# A nanobody against prefoldin: review of the interface

The target, prefoldin from Saccharomycetales: MATEREQFEQISADYAVIQKTMNELIISRQKLETQYQENKIVKDEFDILEKDPSSSSNKLYKLIGSILIPTNLADSQNNINKRITYIQSEISSVELKIKAQQAELETKREAILRLRSKIGSGVAA

The starting nanobody: QVQLVESGGGLVQAGGSLRLSCAASGSIGFILVMGWYRQAPGKQRELVATILSGGILLYADSVKGRFTISRDNAKNTVYLQMNSLKPEDTAVYYCRHHVRRNGRIYGYWGQGTQVTVSS

Folding the sequences together gives this model.
Amino acid sequence: MATEREQFEQISADYAVIQKTMNELIISRQKLETQYQENKIVKDEFDILEKDPSSSSNKLYKLIGSILIPTNLADSQNNINKRITYIQSEISSVELKIKAQQAELETKREAILRLRSKIGSGVAA
Amino acid sequence: QVQLVESGGGLVQAGGSLRLSCAASGSIGFILVMGWYRQAPGKQRELVATILSGGILLYADSVKGRFTISRDNAKNTVYLQMNSLKPEDTAVYYCRHHVRRNGRIYGYWGQGTQVTVSS
């Protein structure tokens, strides 16, 4: 059986690892949200073009350096919609992991406080 | 409200060049799409060129290779460089912007600028 001091040290180490993991997940979620907003702008632009009756008779181009490369609106919309769906799924997954990590941190914090109280009572002598 | 002001129109000989500008002012928000349309007498308004983010462009077949659309995001301004002008390019040229503000998309038109190409 581990001593109360050994248990305190182990739970405190576990708490630090969970806290680091949660911080990494929060940063990842923020990065995914930025990616979502960038892709949403492009989607809105394509949706505006699709609704313009005159755009169906015209050709879409991508400018790379000084060269215009033909592209296709329908394929571009399909790709952006798939990318947005993927990003939304990733955000949902990360949010669930953050929630699980928050619950773990609270459990570990309560255990740390209980063990600290026990150790503190013994040390006062 | 957004206000669009076109400039740079005028009279030019066939084969000449003009550069149109369209400046946006007011409660702009985030500009999604900027473009140029034209309307000749007795004809429907038609799309000439559109510029999106990421270097995506749209040109009418009749102007590709002769017209170049560009933008200056810092000035909220879109340009149309018109080279090798033909009498068929004679029209009123309109600027159009689509912006996103408070989760909604708004479309705005300029007042138009006359371009006349003499033979």

The site combined a target helix carrying Ile41, Asp44, Glu45, Phe46, Ile48 and Leu49 with a loop and a short strand, Leu60 to Leu63. The binder's CDR1 and CDR3 lay against the helix, while CDR2 reached from the helix to pair with the strand. Numbering runs sequentially along each chain, without an antibody scheme. Every structure and binding verdict here was computed, and none was measured.

## The helical face and the CDR2 turn

In trial 1, p.Ile105Met was predicted to leave the nanobody a poorer binder than the running best, then the starting design. The CDR3 isoleucine had rested against target Asp44 and Ile48. The variant could not be placed reliably, so any loss of fit from the more flexible methionine remained conjecture.

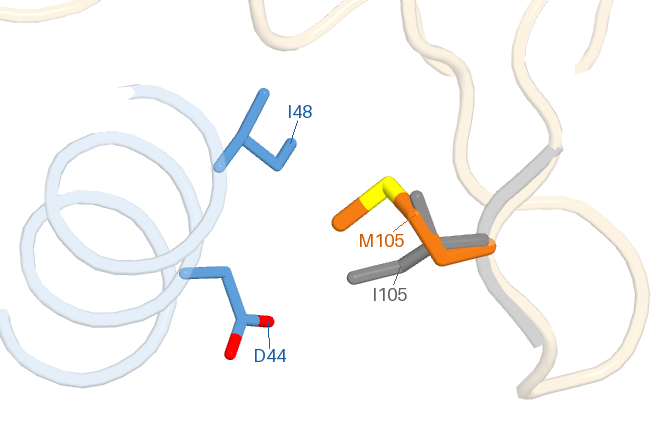
The p.Ile105Met variant laid onto the earlier pose near target Asp44 and Ile48, with the old side chain gray, the new one orange and target residues blue. Each close-up shows one of several predicted models, with close polar atoms joined by dashes; only those that persist from model to model count as bonds in the text.

Trial 2, p.Gly54Arg, was a predicted gain for binding and became the running best. The CDR2 glycine had made no consistent contact, and the arginine came near target Arg83. Neighboring positive charges should repel, so this contact did not explain the gain.

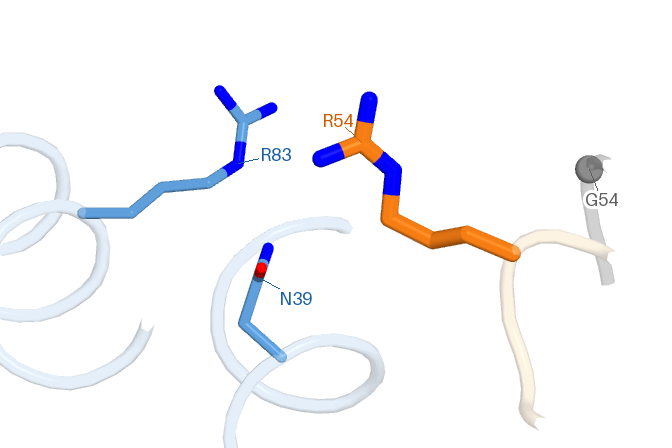
Mutation p.Gly54Arg with target Asn39 and Arg83, the old binder laid onto the new pose.

The variant in trial 3, p.Leu32Tyr with p.Ser53Lys, was modelled as a worse binder than the running best. In CDR1, leucine had grazed target Ile41, whereas tyrosine lay against Ile41, Asp44 and Glu45. In CDR2, lysine traded serine's faint contact with target Val42 for packing against Ile41 and a backbone hydrogen bond to Glu45. The added contacts did not pay off, and neither mutation could be blamed alone.

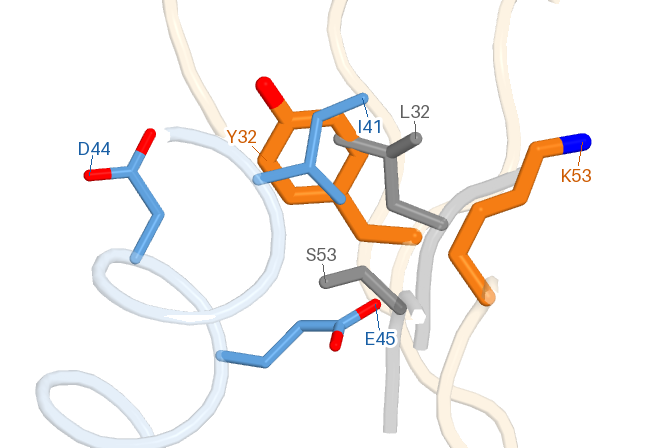
Mutations p.Leu32Tyr and p.Ser53Lys with target Ile41, Asp44 and Glu45, the old binder laid onto the new pose.

In trial 4, p.Ser53Asp was expected to weaken binding greatly. The serine had only brushed target Val42, and the variant yielded no trustworthy placement. A plausible cause was repulsion between the aspartate and a helix already bearing Glu38 and Glu45.

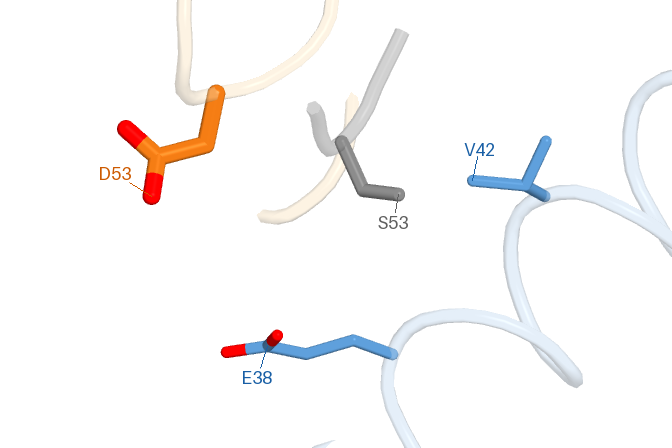
The p.Ser53Asp variant laid onto the earlier pose near target Glu38 and Val42.

## CDR1 and target Glu45

Trial 5 paired p.Phe30Ile with p.Val33Asn, and predicted target engagement improved, so both were carried forward. Neither residue at binder position 30 held a consistent contact. Valine at 33 had simply leaned on target Glu45; asparagine kept that contact, hydrogen-bonded to the Glu45 backbone and reached Ile48. Binder Arg96 also gained a salt bridge to target Asp52. The asparagine's amide offered the likelier explanation, though it was not tested alone.

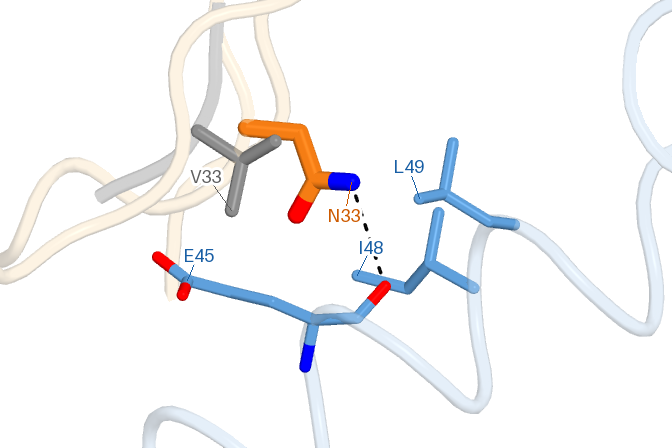
Mutation p.Val33Asn with target Glu45, Ile48 and Leu49, the old binder laid onto the new pose.

In trial 6, p.Ile31Gln with p.Ser53Arg left the modelled binder about as sticky as the running best, and neither was kept. Glutamine skimmed target Glu45 from a CDR1 position that had been uninvolved. Arginine gave up serine's side-chain hydrogen bond to Glu45, retained the backbone one and lay against target Ile41. That packing may have offset the lost bond.

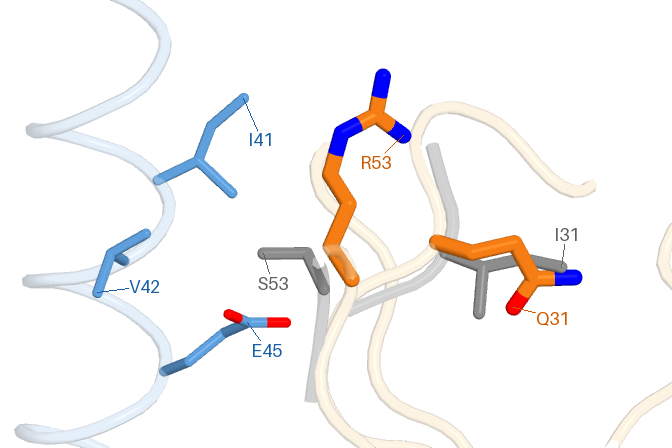
Mutations p.Ser53Arg and p.Ile31Gln with target Ile41, Val42 and Glu45.

Against the running best, p.Leu32Trp in trial 7 was predicted to make a far poorer binder. Leucine had sat against target Glu45, but tryptophan contacted Ile41 instead. The neighboring binder Asn33 lost its hydrogen bond to the Glu45 backbone and its contact with Ile48. The bulky ring probably unseated CDR1, a reading compatible with the earlier tyrosine variant.

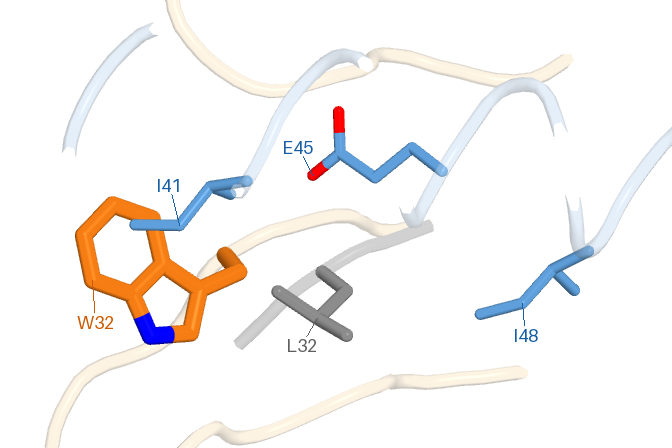
Mutation p.Leu32Trp with target Ile41, Glu45 and Ile48.

## CDR2 between helix and strand

Trial 8, p.Leu52Phe, was a computed loss for binding. Leucine had touched target Glu45 and Phe46; phenylalanine kept Glu45 but exchanged Phe46 for Leu49 and Leu60. Binder framework residues Tyr37, Arg45 and Leu47 also let go of target Ser54. The rigid ring may have suited this hydrophobic patch less well than a branched aliphatic chain.

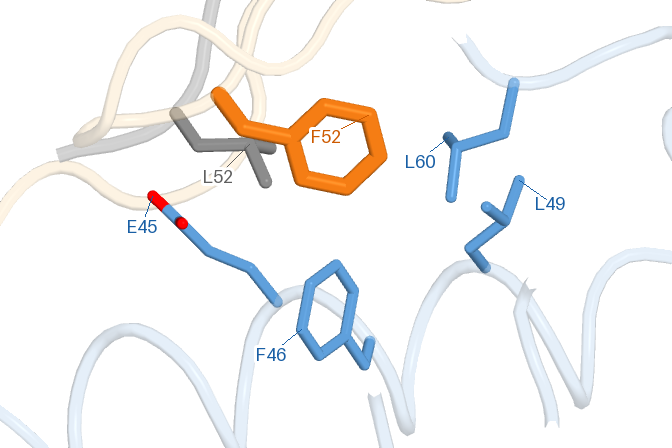
Mutation p.Leu52Phe with target Glu45, Phe46, Leu49 and Leu60.

The p.Ile56Met variant of trial 9 was predicted to bind better and became the running best. Isoleucine had contacted only target Lys62, while methionine also reached Phe46, Leu60 and Thr71. Its longer, unbranched chain apparently filled hydrophobic space between helix and strand. Binder Ile30 and Leu32 gained contact with target Ile41. The framework contacts with target Ser54 vanished here too, so their loss was unlikely to explain trial 8 by itself.

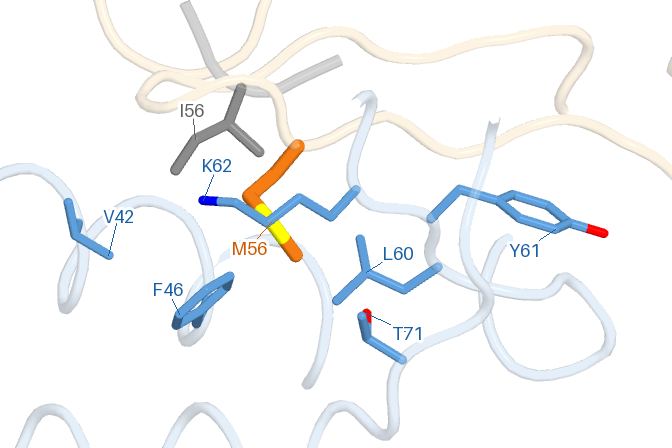
Mutation p.Ile56Met with target Val42, Phe46, Leu60, Tyr61, Lys62 and Thr71.

In trial 10, p.Ser53Gly was expected to weaken binding sharply. Serine had hydrogen-bonded to target Glu45 through both backbone and side chain, and glycine kept neither bond. The binder shifted, Asn33 left the helix, and binder Leu57 paired with target Leu63 rather than Tyr61. This suggested that serine helped hold CDR2 in register with the strand.

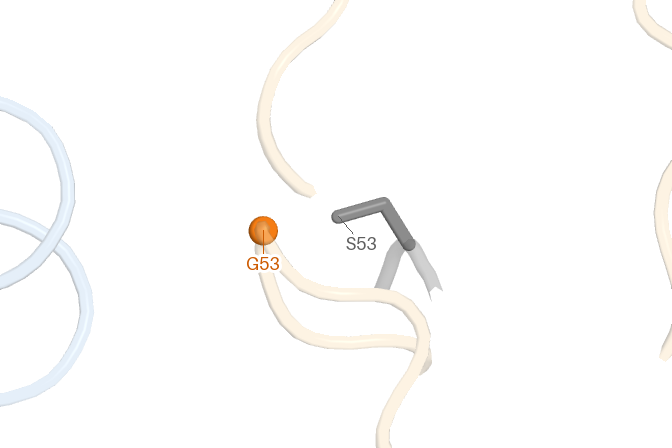
Mutation p.Ser53Gly, the old binder laid onto the new pose, with no target residue near enough to draw.

With p.Leu58Asp in trial 11, predicted engagement was comparable to the running best, which stayed in place. Leucine's packing against target Leu49 and Asn58 gave way to a hydrogen bond with target Ser55. Binder Thr50 picked up Leu49, while binder Arg54 and Gly55 lost backbone bonds to the strand. Gains and losses seemed to cancel at this loop-facing position.

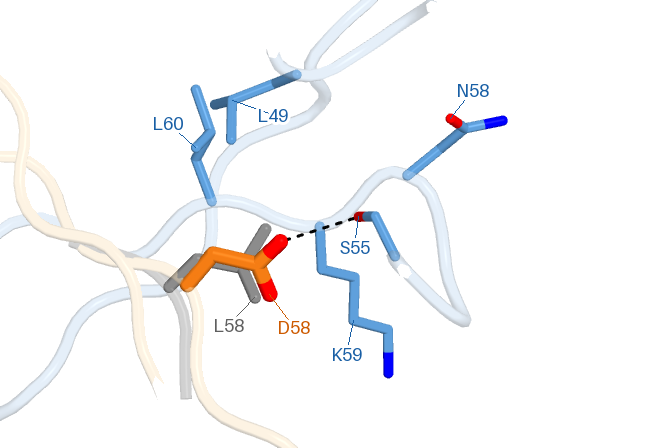
Mutation p.Leu58Asp with target Leu49, Ser55, Asn58, Lys59 and Leu60.

In trial 12, p.Ser53Gly with p.Arg100Tyr rendered the modelled binder much less sticky. Glycine retained the backbone bond to target Glu45 but had no hydroxyl to offer, and binder Asn33 again lost Glu45. In CDR3, arginine had formed a salt bridge with target Asp44, despite lying near Lys40; tyrosine merely brushed Asp44. Glycine alone had already been very costly, so the tyrosine's share was unclear.

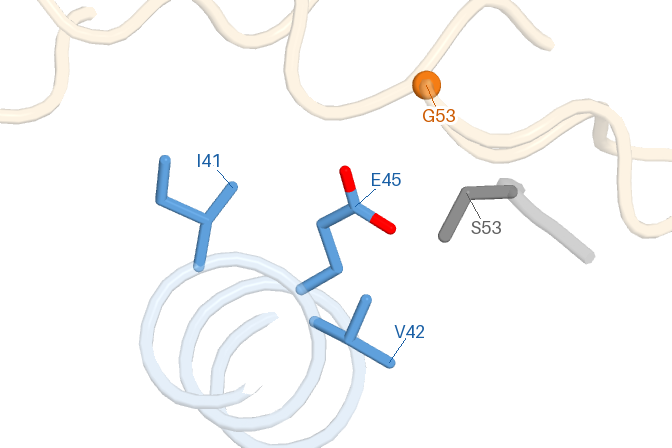
Mutation p.Ser53Gly with target Ile41, Val42 and Glu45.

Trial 13 applied p.Leu52Phe to the running best that now carried Met56, and was predicted to give a far poorer binder. Phenylalanine kept leucine's contacts with target Glu45 and Leu49 but again lost Phe46. Binder Asn33 lost target Ile48, and binder Arg54 its backbone bond to target Lys62. With methionine occupying the same patch, the ring may have had even less room.

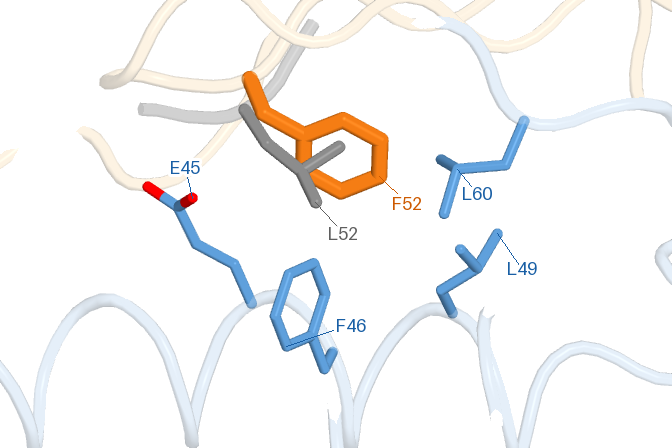
Mutation p.Leu52Phe with target Glu45, Phe46, Leu49 and Leu60.

## The strand edge, the helix and CDR3

Trial 14, p.Leu57Val with p.Arg100Ile, was a predicted loss for binding. The CDR2 leucine had paired backbones with target Tyr61 and laid its side chain against Leu63; the shorter valine lost that packing and paired with Leu63 instead. Isoleucine replaced the salt bridge to target Asp44 with glancing contacts at Ile41 and Asp44. Either the altered register or the missing charge could have been responsible.

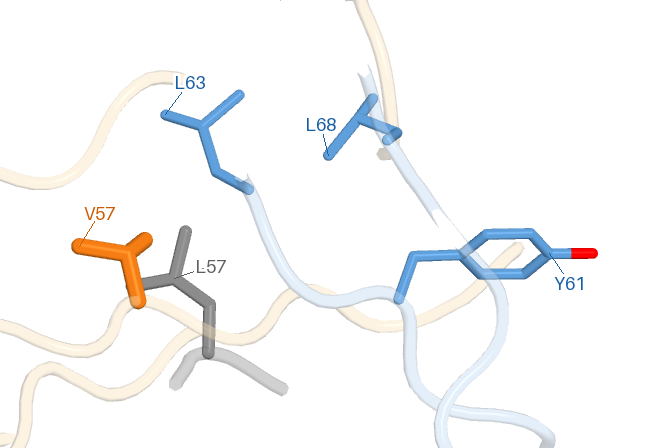
Mutation p.Leu57Val with target Tyr61, Leu63 and Leu68.

The p.Ser53Asn variant of trial 15 was modelled as a much worse binder than the running best. Asparagine still hydrogen-bonded to target Glu45 and pressed against it, but the backbone bond was gone, and binder Asn33 lost Glu45 and Ile48. Simply offering Glu45 a donor was evidently insufficient; how the residue seated the neighboring loops probably mattered too.

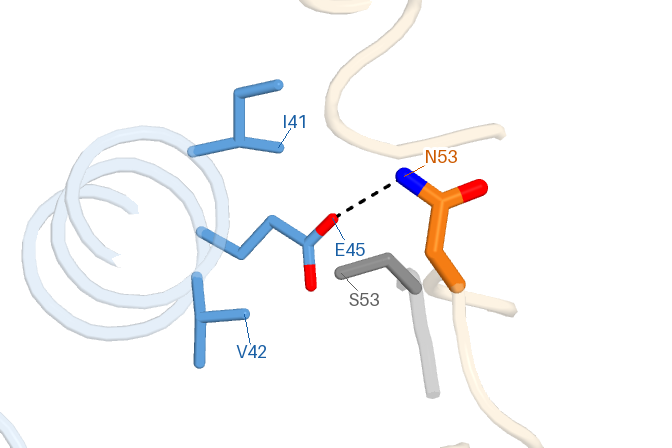
Mutation p.Ser53Asn with target Ile41, Val42 and Glu45.

In trial 16, p.Ser53Asn with p.Gly55Arg was expected to weaken binding severely. Asparagine lost serine's bonds to target Glu45 and only grazed Glu38 and Val42. Glycine had paired backbones with target Leu63, whereas arginine found no lasting partner. The binder shifted, and its strand pairing changed as in trial 10. Since asparagine alone was very damaging, the arginine could not be judged separately.

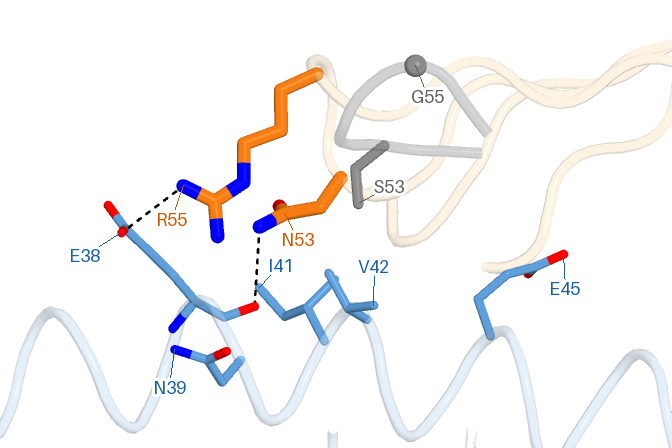
Mutations p.Ser53Asn and p.Gly55Arg with target Glu38, Asn39, Ile41, Val42 and Glu45.

With p.His98Ile in trial 17, predicted engagement fell far below the running best. The CDR3 histidine had rested against target Ile48, and the variant had no dependable pose. Although isoleucine might seem a natural partner for Ile48, the flat, polar ring may have supported the loop in a way that a branched chain could not.

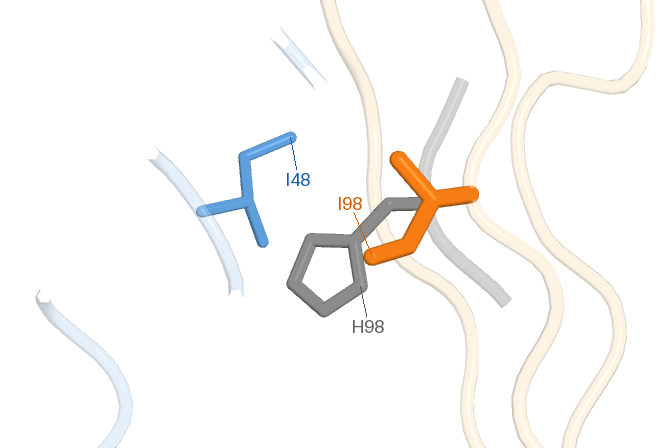
Mutation p.His98Ile with target Ile48.

In trial 18, p.Leu58Phe with p.Arg100Gly made the modelled binder less sticky. Phenylalanine kept target Leu49 and swapped Asn58 for Lys59, while glycine abandoned the salt bridge to target Asp44. Binder Arg54 and Gly55 lost their backbone bonds to the strand, but had also done so in the neutral trial 11. That pointed toward the missing arginine without isolating it.

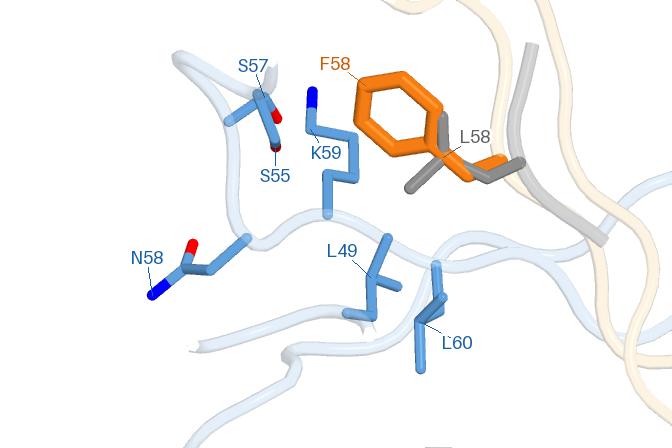
Mutation p.Leu58Phe with target Leu49, Ser55, Ser57, Asn58, Lys59 and Leu60.

## The assembled interface

The best design came from trial 9 and carried p.Phe30Ile, p.Val33Asn, p.Gly54Arg and p.Ile56Met. It was predicted to bind far better than the start, with moderate confidence in the modelled interface. Here binder Arg54 hydrogen-bonded to target Asn39, lay against Val42 and bonded through its backbone to Lys62, which may account for its benefit despite nearby Arg83.

Its sequence: QVQLVESGGGLVQAGGSLRLSCAASGSIGIILNMGWYRQAPGKQRELVATILSRGMLLYADSVKGRFTISRDNAKNTVYLQMNSLKPEDTAVYYCRHHVRRNGRIYGYWGQGTQVTVSS

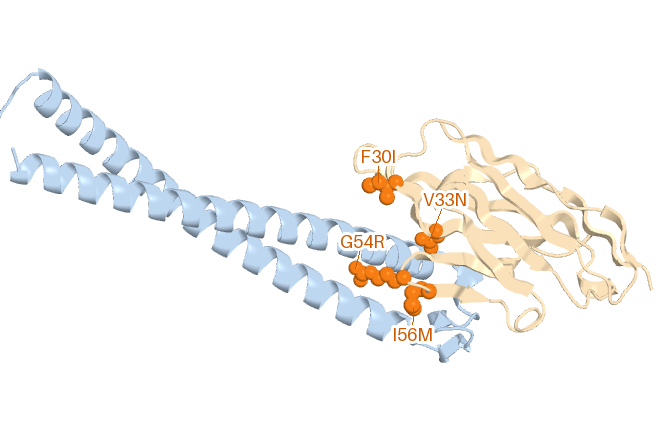
The whole final complex, with the target pale blue, the binder pale orange and side chains that differ from the start as orange spheres.

## What this target wants

The predictions favored a binder that gripped the helix around target Glu45 while pairing with the strand. At the helix, that meant serine at binder position 53 and asparagine at 33 for hydrogen bonds, and leucine at 32 for packing. Between helix and strand, it meant leucine at binder position 52 and flexible methionine at 56, both reaching target Phe46, with arginine at 54. Binder Gly55 and Leu57 supplied the backbone pairing.

In CDR3, the predictions favored keeping His98 and Ile105 against target Ile48. Binder Arg100 opposite target Asp44 also looked worth retaining, although it was only ever replaced alongside another mutation. Binder position 58 tolerated aspartate as well as leucine.

The changes to avoid, on these predictions, were large aromatic rings at binder positions 32 and 52, and glycine, aspartate or asparagine at 53, where only arginine, in a paired mutation, matched serine. Extra contacts were a poor guide by themselves, and several of the largest predicted losses came when binder Asn33 lost its hold on the helix.